# Side-chain replacements in a nanobody modelled against an HPt domain-containing protein

The target was an HPt domain-containing protein from *Oceanococcus atlanticus*, and the sequence used may represent a single domain of it. The site was a largely helical surface mixing charged, polar and aliphatic side chains. The binder was a 118-residue nanobody (VHH). Nothing was measured in the laboratory: all structures and outcomes were computed.

Target sequence: MAQFGEALPNKLAEIRKLHCAQANPADEALQAYYTAVHRLAGSAGSYGFRPVSEAARVLDRYLSDVIAGEKTYTPAQAEALLQDLAQSIDTRNTSPEG

Starting nanobody: EVQLQASGGGLVQPGGSLRLSCAASGITVSTVVMSWYRQAPGKQREVVATINRYGEAYYQDSVEGRFTISRDMAKNTVYLQMNSLKPEDTAVYFCNAFDARSKTGEYWGQGTQVTVSS

Co-folded model of the target and the binder:
Amino acid sequence: MAQFGEALPNKLAEIRKLHCAQANPADEALQAYYTAVHRLAGSAGSYGFRPVSEAARVLDRYLSDVIAGEKTYTPAQAEALLQDLAQSIDTRNTSPEG
Amino acid sequence: EVQLQASGGGLVQPGGSLRLSCAASGITVSTVVMSWYRQAPGKQREVVATINRYGEAYYQDSVEGRFTISRDMAKNTVYLQMNSLKPEDTAVYFCNAFDARSKTGEYWGQGTQVTVSS
């Protein structure tokens, strides 16, 4: 059952393509970004990949706050959280924490 | 209980420098994502600088090259060194911690006022 863990680099690559590099992203682009991150946070949690789920939830919460108008979108902040997620995938392999 | 105590604000002339400090207790700064936010009157809070759990620093475009985020692990403290300050940097500055390991996840310090005025 390592198939989910083996797919994580590809899921991250898909999320990187959705990353909004501009300060005022279109609502659709921001929503697509959020949706992909939200799905990863949930699926990683369901499969027991806690470090990945935790890092994805940080980015998920940030994007959710931006969509709700509670925070201003700053590409550097999204990148910081995305790189934290990327590192959790690189340093935490397919084994759930336990 | 997690507490973040921000300090170091003040009144400074354009071109001046300030160093903000965020002393953390109840969490270890290297285990969370630490950020500095600011809020000018009538505006939403915006992130200024972030240091992730791996020590990588990220900056909003308007401050890159002028501000430096860092942390002192022995003092469990995060800093924001602000150089070449401009009137548009005037705001209340807040430190923020995002701990993905906890259910609530996010903690805010009290604000510290930075005023850049001639």

Residues are numbered sequentially along each chain, not by an antibody scheme. In the starting model, the nanobody's CDR2 lay along the target helix running from Gln77 to Gln87, and its CDR3 faced the target stretch from Glu54 to Arg61. Every replacement was made in the nanobody, and each step was built on and compared with the best design so far.

## CDR2 and CDR3 across the helical face

With Asn52Thr + Glu56Asn, the predicted affinity for the target rose. In CDR2, Asn52 had only grazed the target's Ala80, Gln83 and Asp84, whereas Thr52 settled against Ala80 and Asp84. Position 56 stayed peripheral, trading a faint contact with target Gln83 for one with Gln87. The threonine methyl may have suited the small alanine surface, and removing a negative charge near Asp84 may also have helped. Both replacements were carried forward.

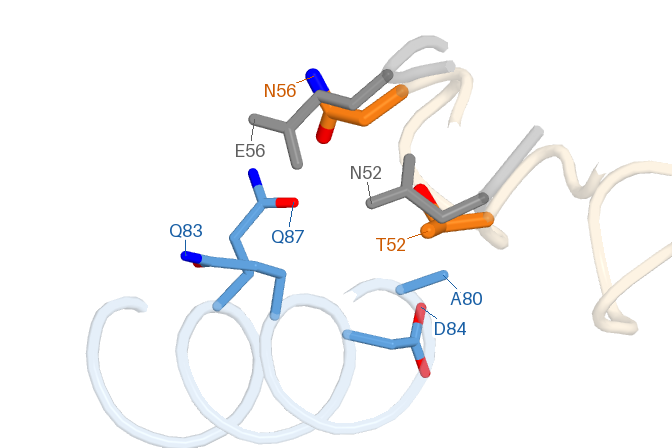
Asn52Thr + Glu56Asn beside target Ala80, Gln83, Asp84 and Gln87, with old side chains gray, new ones orange and target residues blue. Each close-up shows one of several predicted models, with close polar atoms joined by dashes; the text follows the consensus of the predictions, so the two can differ.

When Arg53Lys + Phe98Tyr was assessed, the binder was predicted to underperform the best design so far. Arg53 in CDR2 had formed salt bridges with the target's Glu54 and Asp84. Lysine kept the Glu54 bridge and a backbone hydrogen bond to Asp84, but lost the bridge and packing with Asp84, perhaps because its compact amine spans two acids less easily than a guanidinium does. In CDR3, Tyr98 met target Val58 and Arg61 as phenylalanine had. Either replacement could have been responsible, and neither was kept.

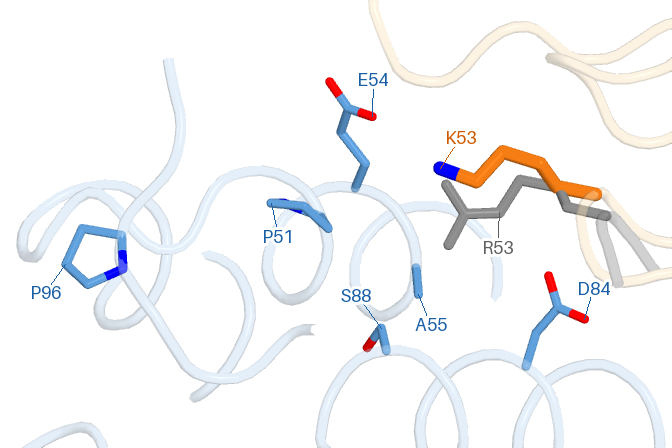
Arg53Lys with target Glu54, Ala55, Asp84 and Ser88.

Phe98Arg + Ala100Leu + Gly105Gln was likely to be strongly detrimental to binding, according to the model. The variant could not be placed reliably on the target, so its contacts were unknown. Previously, Phe98 had rested on target Val58 and Arg61, Ala100 had lain against Glu54 with a backbone hydrogen bond to Arg57, and Gly105 had made no stable contact. Exchanging a ring for a positive charge beside Arg61 was one plausible cause. The set was discarded.

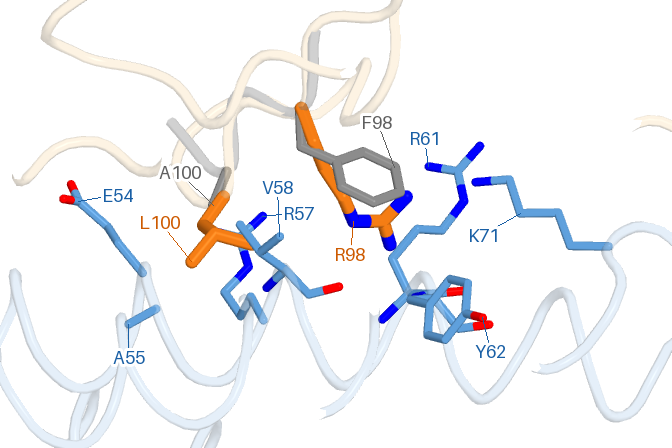
Phe98Arg + Ala100Leu, overlaid on the earlier pose, with target Glu54, Arg57, Val58 and Arg61.

Thr52Asn + Tyr54Arg + Tyr58Phe was evaluated for its effect on binding, and the prediction was strongly unfavorable. Asn52 formed a hydrogen bond to target Gln83 but gave up threonine's packing against Ala80 and Asp84. Tyr54 had covered target Asp84, Gln87 and Pro96, of which arginine retained only Gln87, while Phe58 reproduced tyrosine's contacts with Glu79, Ala80 and Gln83. The nanobody's Arg53 also lost some of its hold on Asp84. A looser fit around that aspartate may explain the result, and the set was not retained.

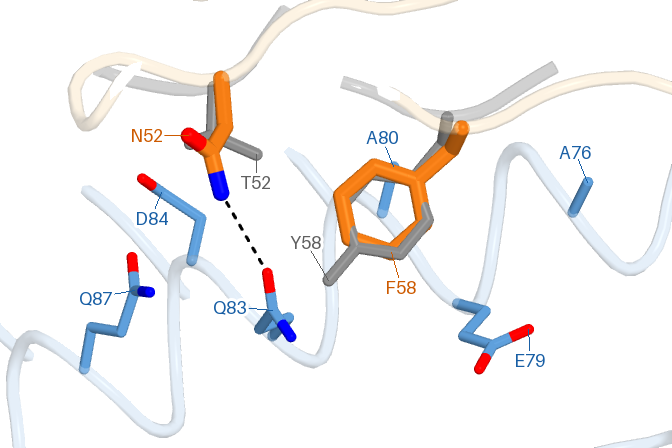
Tyr58Phe + Thr52Asn with target Glu79, Ala80, Gln83 and Asp84.

Where Tyr54Phe + Phe98Trp + Ser102Gly was introduced, the modelled affinity climbed. Phe54 still covered target Asp84 and Gln87, though no longer Pro96, and Trp98 occupied the same Val58 and Arg61 surface as its predecessor. Gly102, like the serine, made only marginal contact, and the nanobody's Arg53 gained a hydrogen bond to target Ser88. The larger indole may have covered the valine and the aliphatic stem of the arginine more fully, although its contribution was not isolated. All three replacements were carried forward.

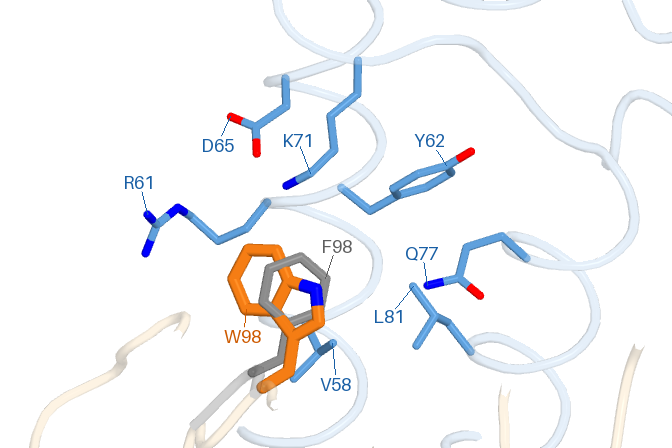
Phe98Trp with target Val58, Arg61, Tyr62, Lys71 and Leu81.

## CDR1 and the neighboring loops

With Val33Phe, the predicted affinity fell. Val33 in CDR1 had touched target Leu81, and the phenyl ring reached Val58 and Asp84 as well. However, the nanobody's Ser35 lost its hydrogen bond to Gln77, and Arg53 lost its backbone hydrogen bond and packing with Asp84. The added bulk appeared to disturb neighboring contacts, and valine was retained.

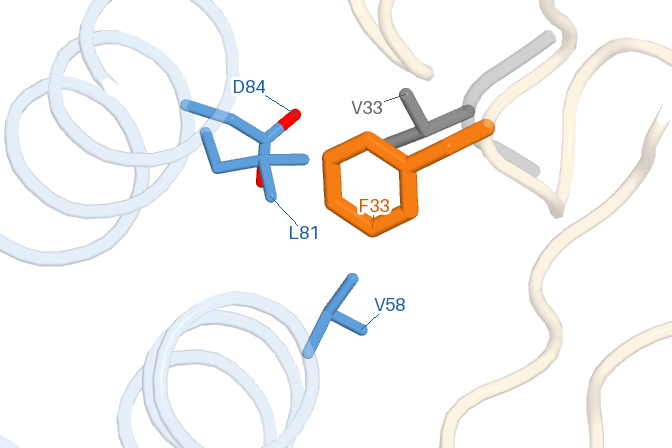
Val33Phe with target Val58, Leu81 and Asp84.

On assessment, Thr50Asp + Tyr58Arg + Tyr59Asn was predicted to perform far below the best design so far. No dependable binding orientation emerged. Among the original CDR2 residues, Thr50 had hydrogen-bonded to target Gln77 and packed against Gln77 and Ala80, Tyr58 had covered Glu79, Ala80 and Gln83, and Tyr59 had skimmed Ala76. Burying an aspartate against an uncharged patch could have been costly, but the three effects could not be separated. None was kept.

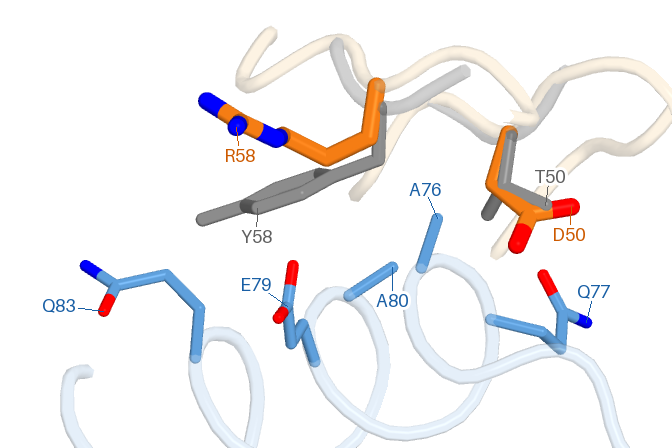
Tyr58Arg + Thr50Asp, overlaid on the earlier pose, with target Gln77, Glu79, Ala80 and Gln83.

Arg101Leu was likely to be neutral for binding, by the computed comparison. Arg101 in CDR3 had hardly reached target Glu54, whereas leucine lay against Glu54, Arg57 and Val58. The nanobody also shifted, bringing Thr52 and Phe54 into hydrogen bonds with target Asp84 while losing the Val33 contact with Leu81, the framework Gln44 bond to Thr72 and the Thr50 packing against Gln77. Gains and losses may have cancelled, and arginine stayed.

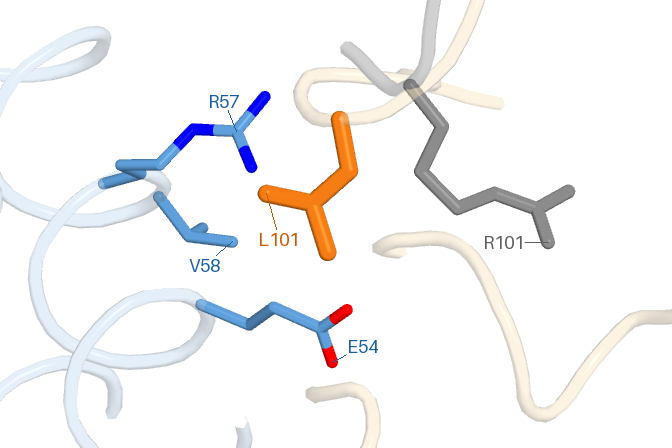
Arg101Leu, with the old binder overlaid on the new pose, beside target Glu54, Arg57 and Val58.

## The surfaces around target Asp84, Arg61 and Ala80

Phe54Met + Trp98Tyr was evaluated, and the computed effect on binding was unfavorable. Met54 kept phenylalanine's contact with target Gln87 but not with Asp84, and the nanobody's Thr52 and Arg53 also lost packing against that aspartate. Tyr98 retained tryptophan's contacts with Val58 and Arg61 and added a hydrogen bond to target Lys71. Neither this bond nor a new salt bridge from the nanobody's Glu106 to Arg61 appeared to compensate, and the pair was dropped.

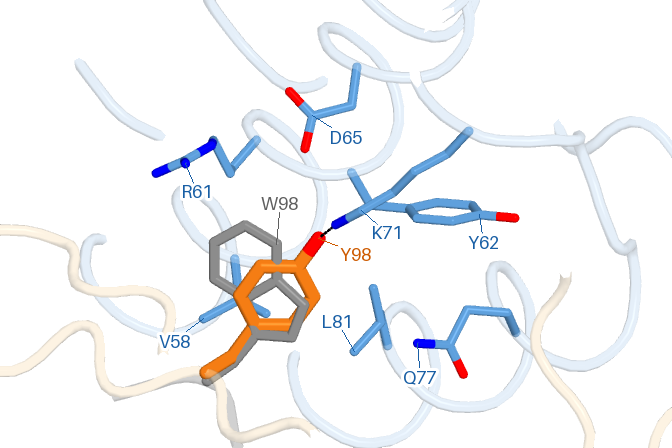
Trp98Tyr with target Val58, Arg61, Tyr62 and Lys71.

Where Arg53Phe was made, the predicted affinity dropped sharply. Arginine had engaged target Asp84 through a salt bridge, packing and a backbone hydrogen bond, and had also bonded to Ser88. Phenylalanine merely brushed Asp84, and the nanobody shifted, losing the hydrogen bond from Thr50 to target Gln77. This single replacement suggested that a nonpolar ring was a poor substitute for a charged hydrogen-bond donor beside the aspartate. Arg53 was retained.

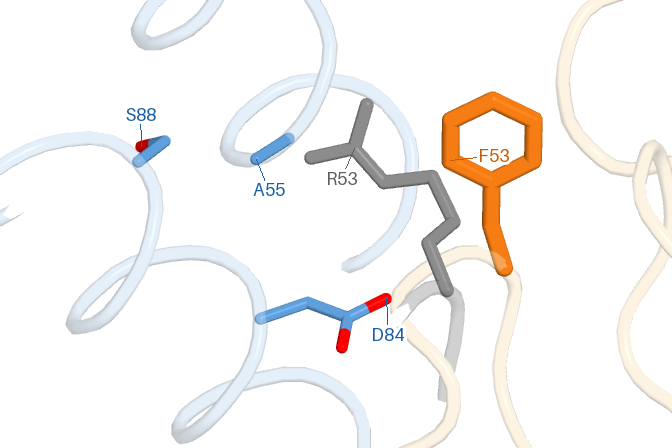
Arg53Phe with target Ala55, Asp84 and Ser88.

With Phe54Arg, the modelled affinity fell steeply. Arg54 preserved the contacts with target Asp84 and Gln87, reached Ser88 and added a backbone hydrogen bond to Asp84, but it formed no salt bridge. Contacts made by the nanobody's Val33, Gln44 and Thr50 were lost, much as they had been with the neutral Arg101Leu, so the contacts did not explain the size of the decline. Together with the earlier arginine and methionine variants, the result suggested a preference for a rigid aromatic ring over a flexible chain. Phe54 stayed.

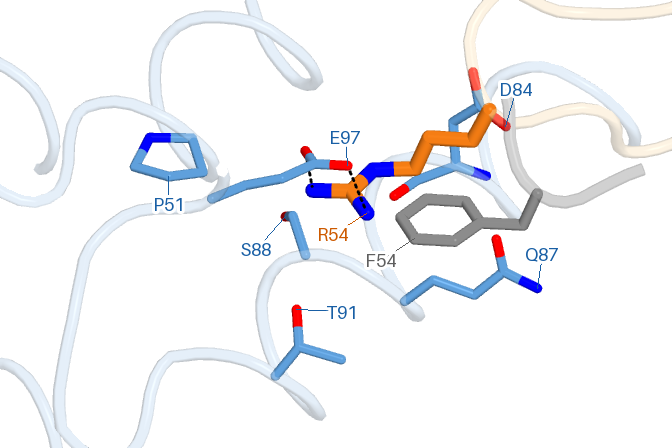
Phe54Arg with target Asp84, Gln87 and Ser88.

When Tyr58Ser was assessed, the binder was predicted to outperform the best design so far. Tyrosine had spread over target Glu79, Ala80 and Gln83, whereas serine touched only Ala76. The nanobody moved: Thr52 reached target Leu81 and hydrogen-bonded to Asp84, and the Phe54 backbone also bonded to Asp84, at the expense of contacts from Val33, Gln44 and Thr50. Removing the ring may have let CDR2 sit more comfortably on the helix, although similar rearrangements had occurred earlier without benefit. Ser58 was carried forward.

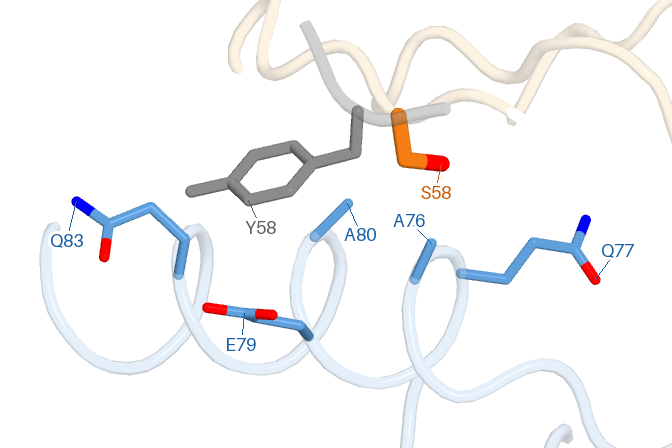
Tyr58Ser with target Ala76, Glu79, Ala80 and Gln83.

## Central and outer positions of the binding loops

Thr52Val + Gly102Ser + Glu106Met was, on the model's evidence, likely to be severely detrimental to binding. Its placement was too uncertain for contacts to be read. Valine resembles threonine in shape but lacks the hydroxyl available for bonding to target Asp84. In CDR3, Gly102 had by then acquired a backbone hydrogen bond to target Arg61, which a side chain might have disturbed, while Glu106 had only grazed Lys71. The cause remained unassigned, and the set was discarded.

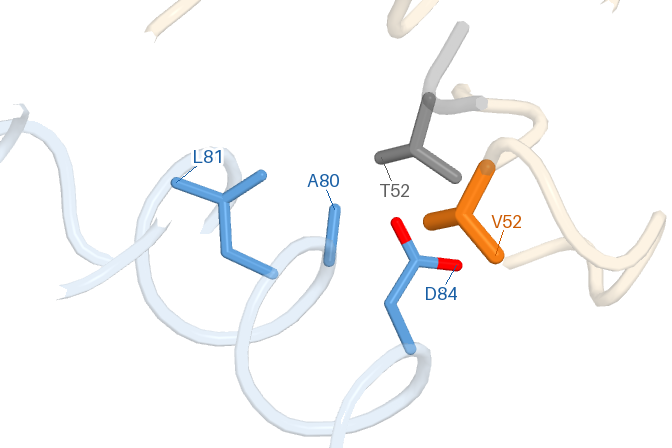
Thr52Val with target Ala80, Leu81 and Asp84.

Asn56Val + Asp99Ser + Gly102Arg was evaluated, and its predicted effect on binding was neutral. Val56 gave up asparagine's hydrogen bonds to target Asp84 and Gln87 and lay against Ala80 and Gln83. Arg102 exchanged glycine's backbone bond to Arg61 for a salt bridge with target Asp60. Ser99 bonded to Arg61 through its backbone, whereas Asp99 had made no stable contact. These exchanges seemed to balance, and none was adopted.

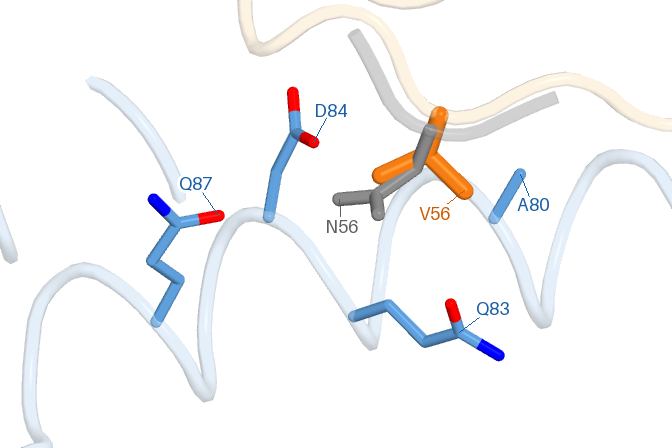
Asn56Val with target Ala80, Gln83, Asp84 and Gln87.

Where Ser35Thr + Asp99His + Ala100Lys was introduced, the computed affinity was preserved. Position 35 in CDR1 stayed at the fringe of target Gln77. Lys100 lay against target Arg57 and Val58, losing alanine's packing and backbone bond with Arg61, and Gly102 lost its bond to Arg61 too. The His99 backbone bonded to that arginine instead, suggesting that CDR3 could engage it in more than one way. The set was not carried forward.

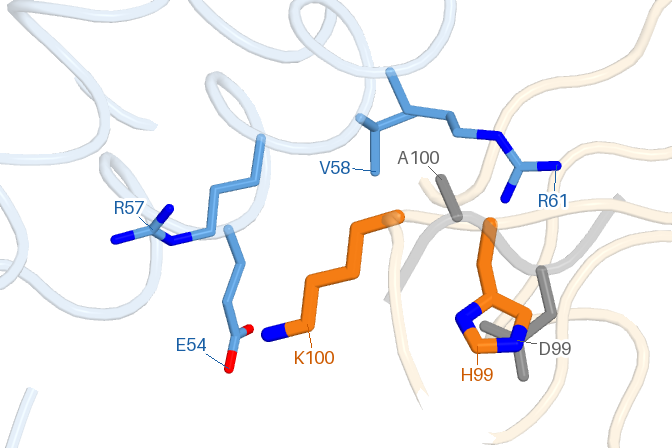
Ala100Lys + Asp99His with target Glu54, Arg57, Val58 and Arg61.

With Thr52Asn + Trp98Leu + Ala100Asp, the predicted affinity fell markedly. The model found no credible arrangement of the complex. Trp98 had spanned target Val58, Arg61, Tyr62 and Lys71, a surface that leucine was probably too small to cover. The set also put a charge where Ala100 had met Val58 and Arg61, and removed the threonine seated against Ala80, Leu81 and Asp84. Any of these could have contributed, and all were rejected.

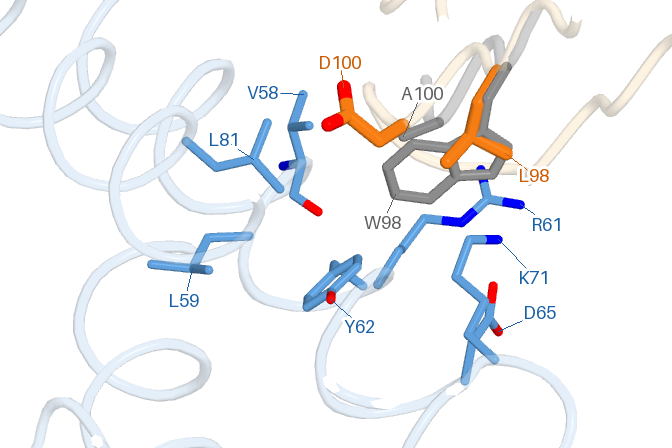
Trp98Leu + Ala100Asp, overlaid on the earlier pose, with target Val58, Arg61, Tyr62 and Lys71.

On assessment of Thr31Asn, the binder was expected to perform like the best design so far. Neither side chain at this CDR1 position made lasting contact with the target, consistent with the lack of effect. Threonine remained.

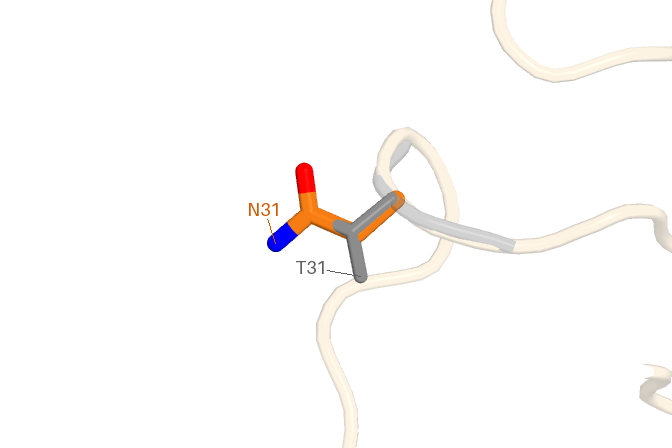
Thr31Asn, with no target residue near enough to be drawn.

Thr52His + Ser58Asn + Trp98Gln was judged by the model likely to be highly detrimental to binding. No trustworthy pose was obtained. Histidine may have been too bulky for threonine's place against target Ala80, Leu81 and Asp84, and glutamine offered no ring for the surface around Val58 and Tyr62. Asn58 also enlarged the residue facing target Ala76. The individual effects were unresolved, and the set was not kept.

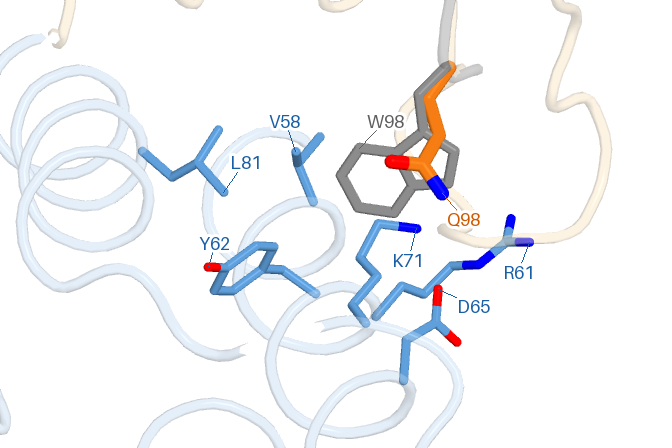
Trp98Gln, overlaid on the earlier pose, with target Val58, Arg61, Tyr62 and Lys71.

## The interface as a whole

The best design overall carried Asn52Thr + Tyr54Phe + Glu56Asn + Tyr58Ser + Phe98Trp + Ser102Gly. It was predicted to bind far better than the starting nanobody, and its interface was modelled with confidence.

Final nanobody: EVQLQASGGGLVQPGGSLRLSCAASGITVSTVVMSWYRQAPGKQREVVATITRFGNASYQDSVEGRFTISRDMAKNTVYLQMNSLKPEDTAVYFCNAWDARGKTGEYWGQGTQVTVSS

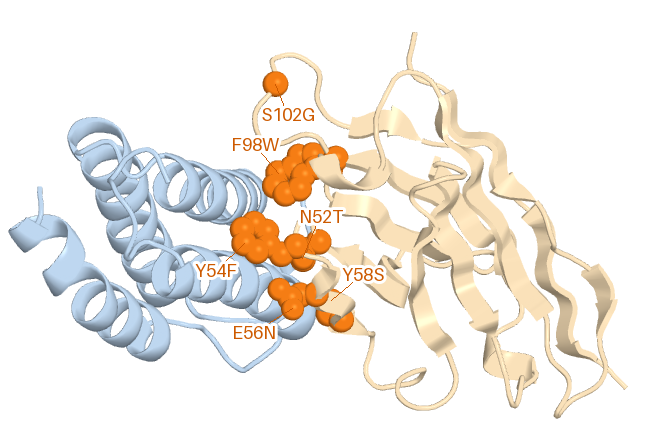
The whole final complex, with the target pale blue, the nanobody pale orange and side chains that differ from the start as orange spheres.

Against the target helix bearing Ala80, Leu81, Asp84 and Gln87, the predictions favored a compact, hydroxyl-bearing threonine at nanobody position 52, an aromatic ring at 54 and a small serine at 58. Asn56 added hydrogen bonds but appeared replaceable. Arginine was preferred at 53, although this was established before the final pose, in which it was no longer a principal contact. Thr50 and framework Val47 held the region around target Gln77.

Against target Val58, Arg61, Tyr62 and Lys71, the predictions favored a large aromatic residue, tryptophan, at nanobody position 98, with nearby CDR3 backbone hydrogen-bonding to Arg61. Positions 31, 35, 99 and 101 tolerated the changes tried.

Single replacements argued against phenylalanine at 33 or 53 and arginine at 54. Every variant that displaced Thr52 or put a non-aromatic residue at 98 was predicted to bind far worse, as was the one bearing Asp50, though always in combination with other changes. Overall, the predictions favored a close fit around Asp84 and aromatic cover over Val58 and Arg61, rather than added bulk or extra contacts alone.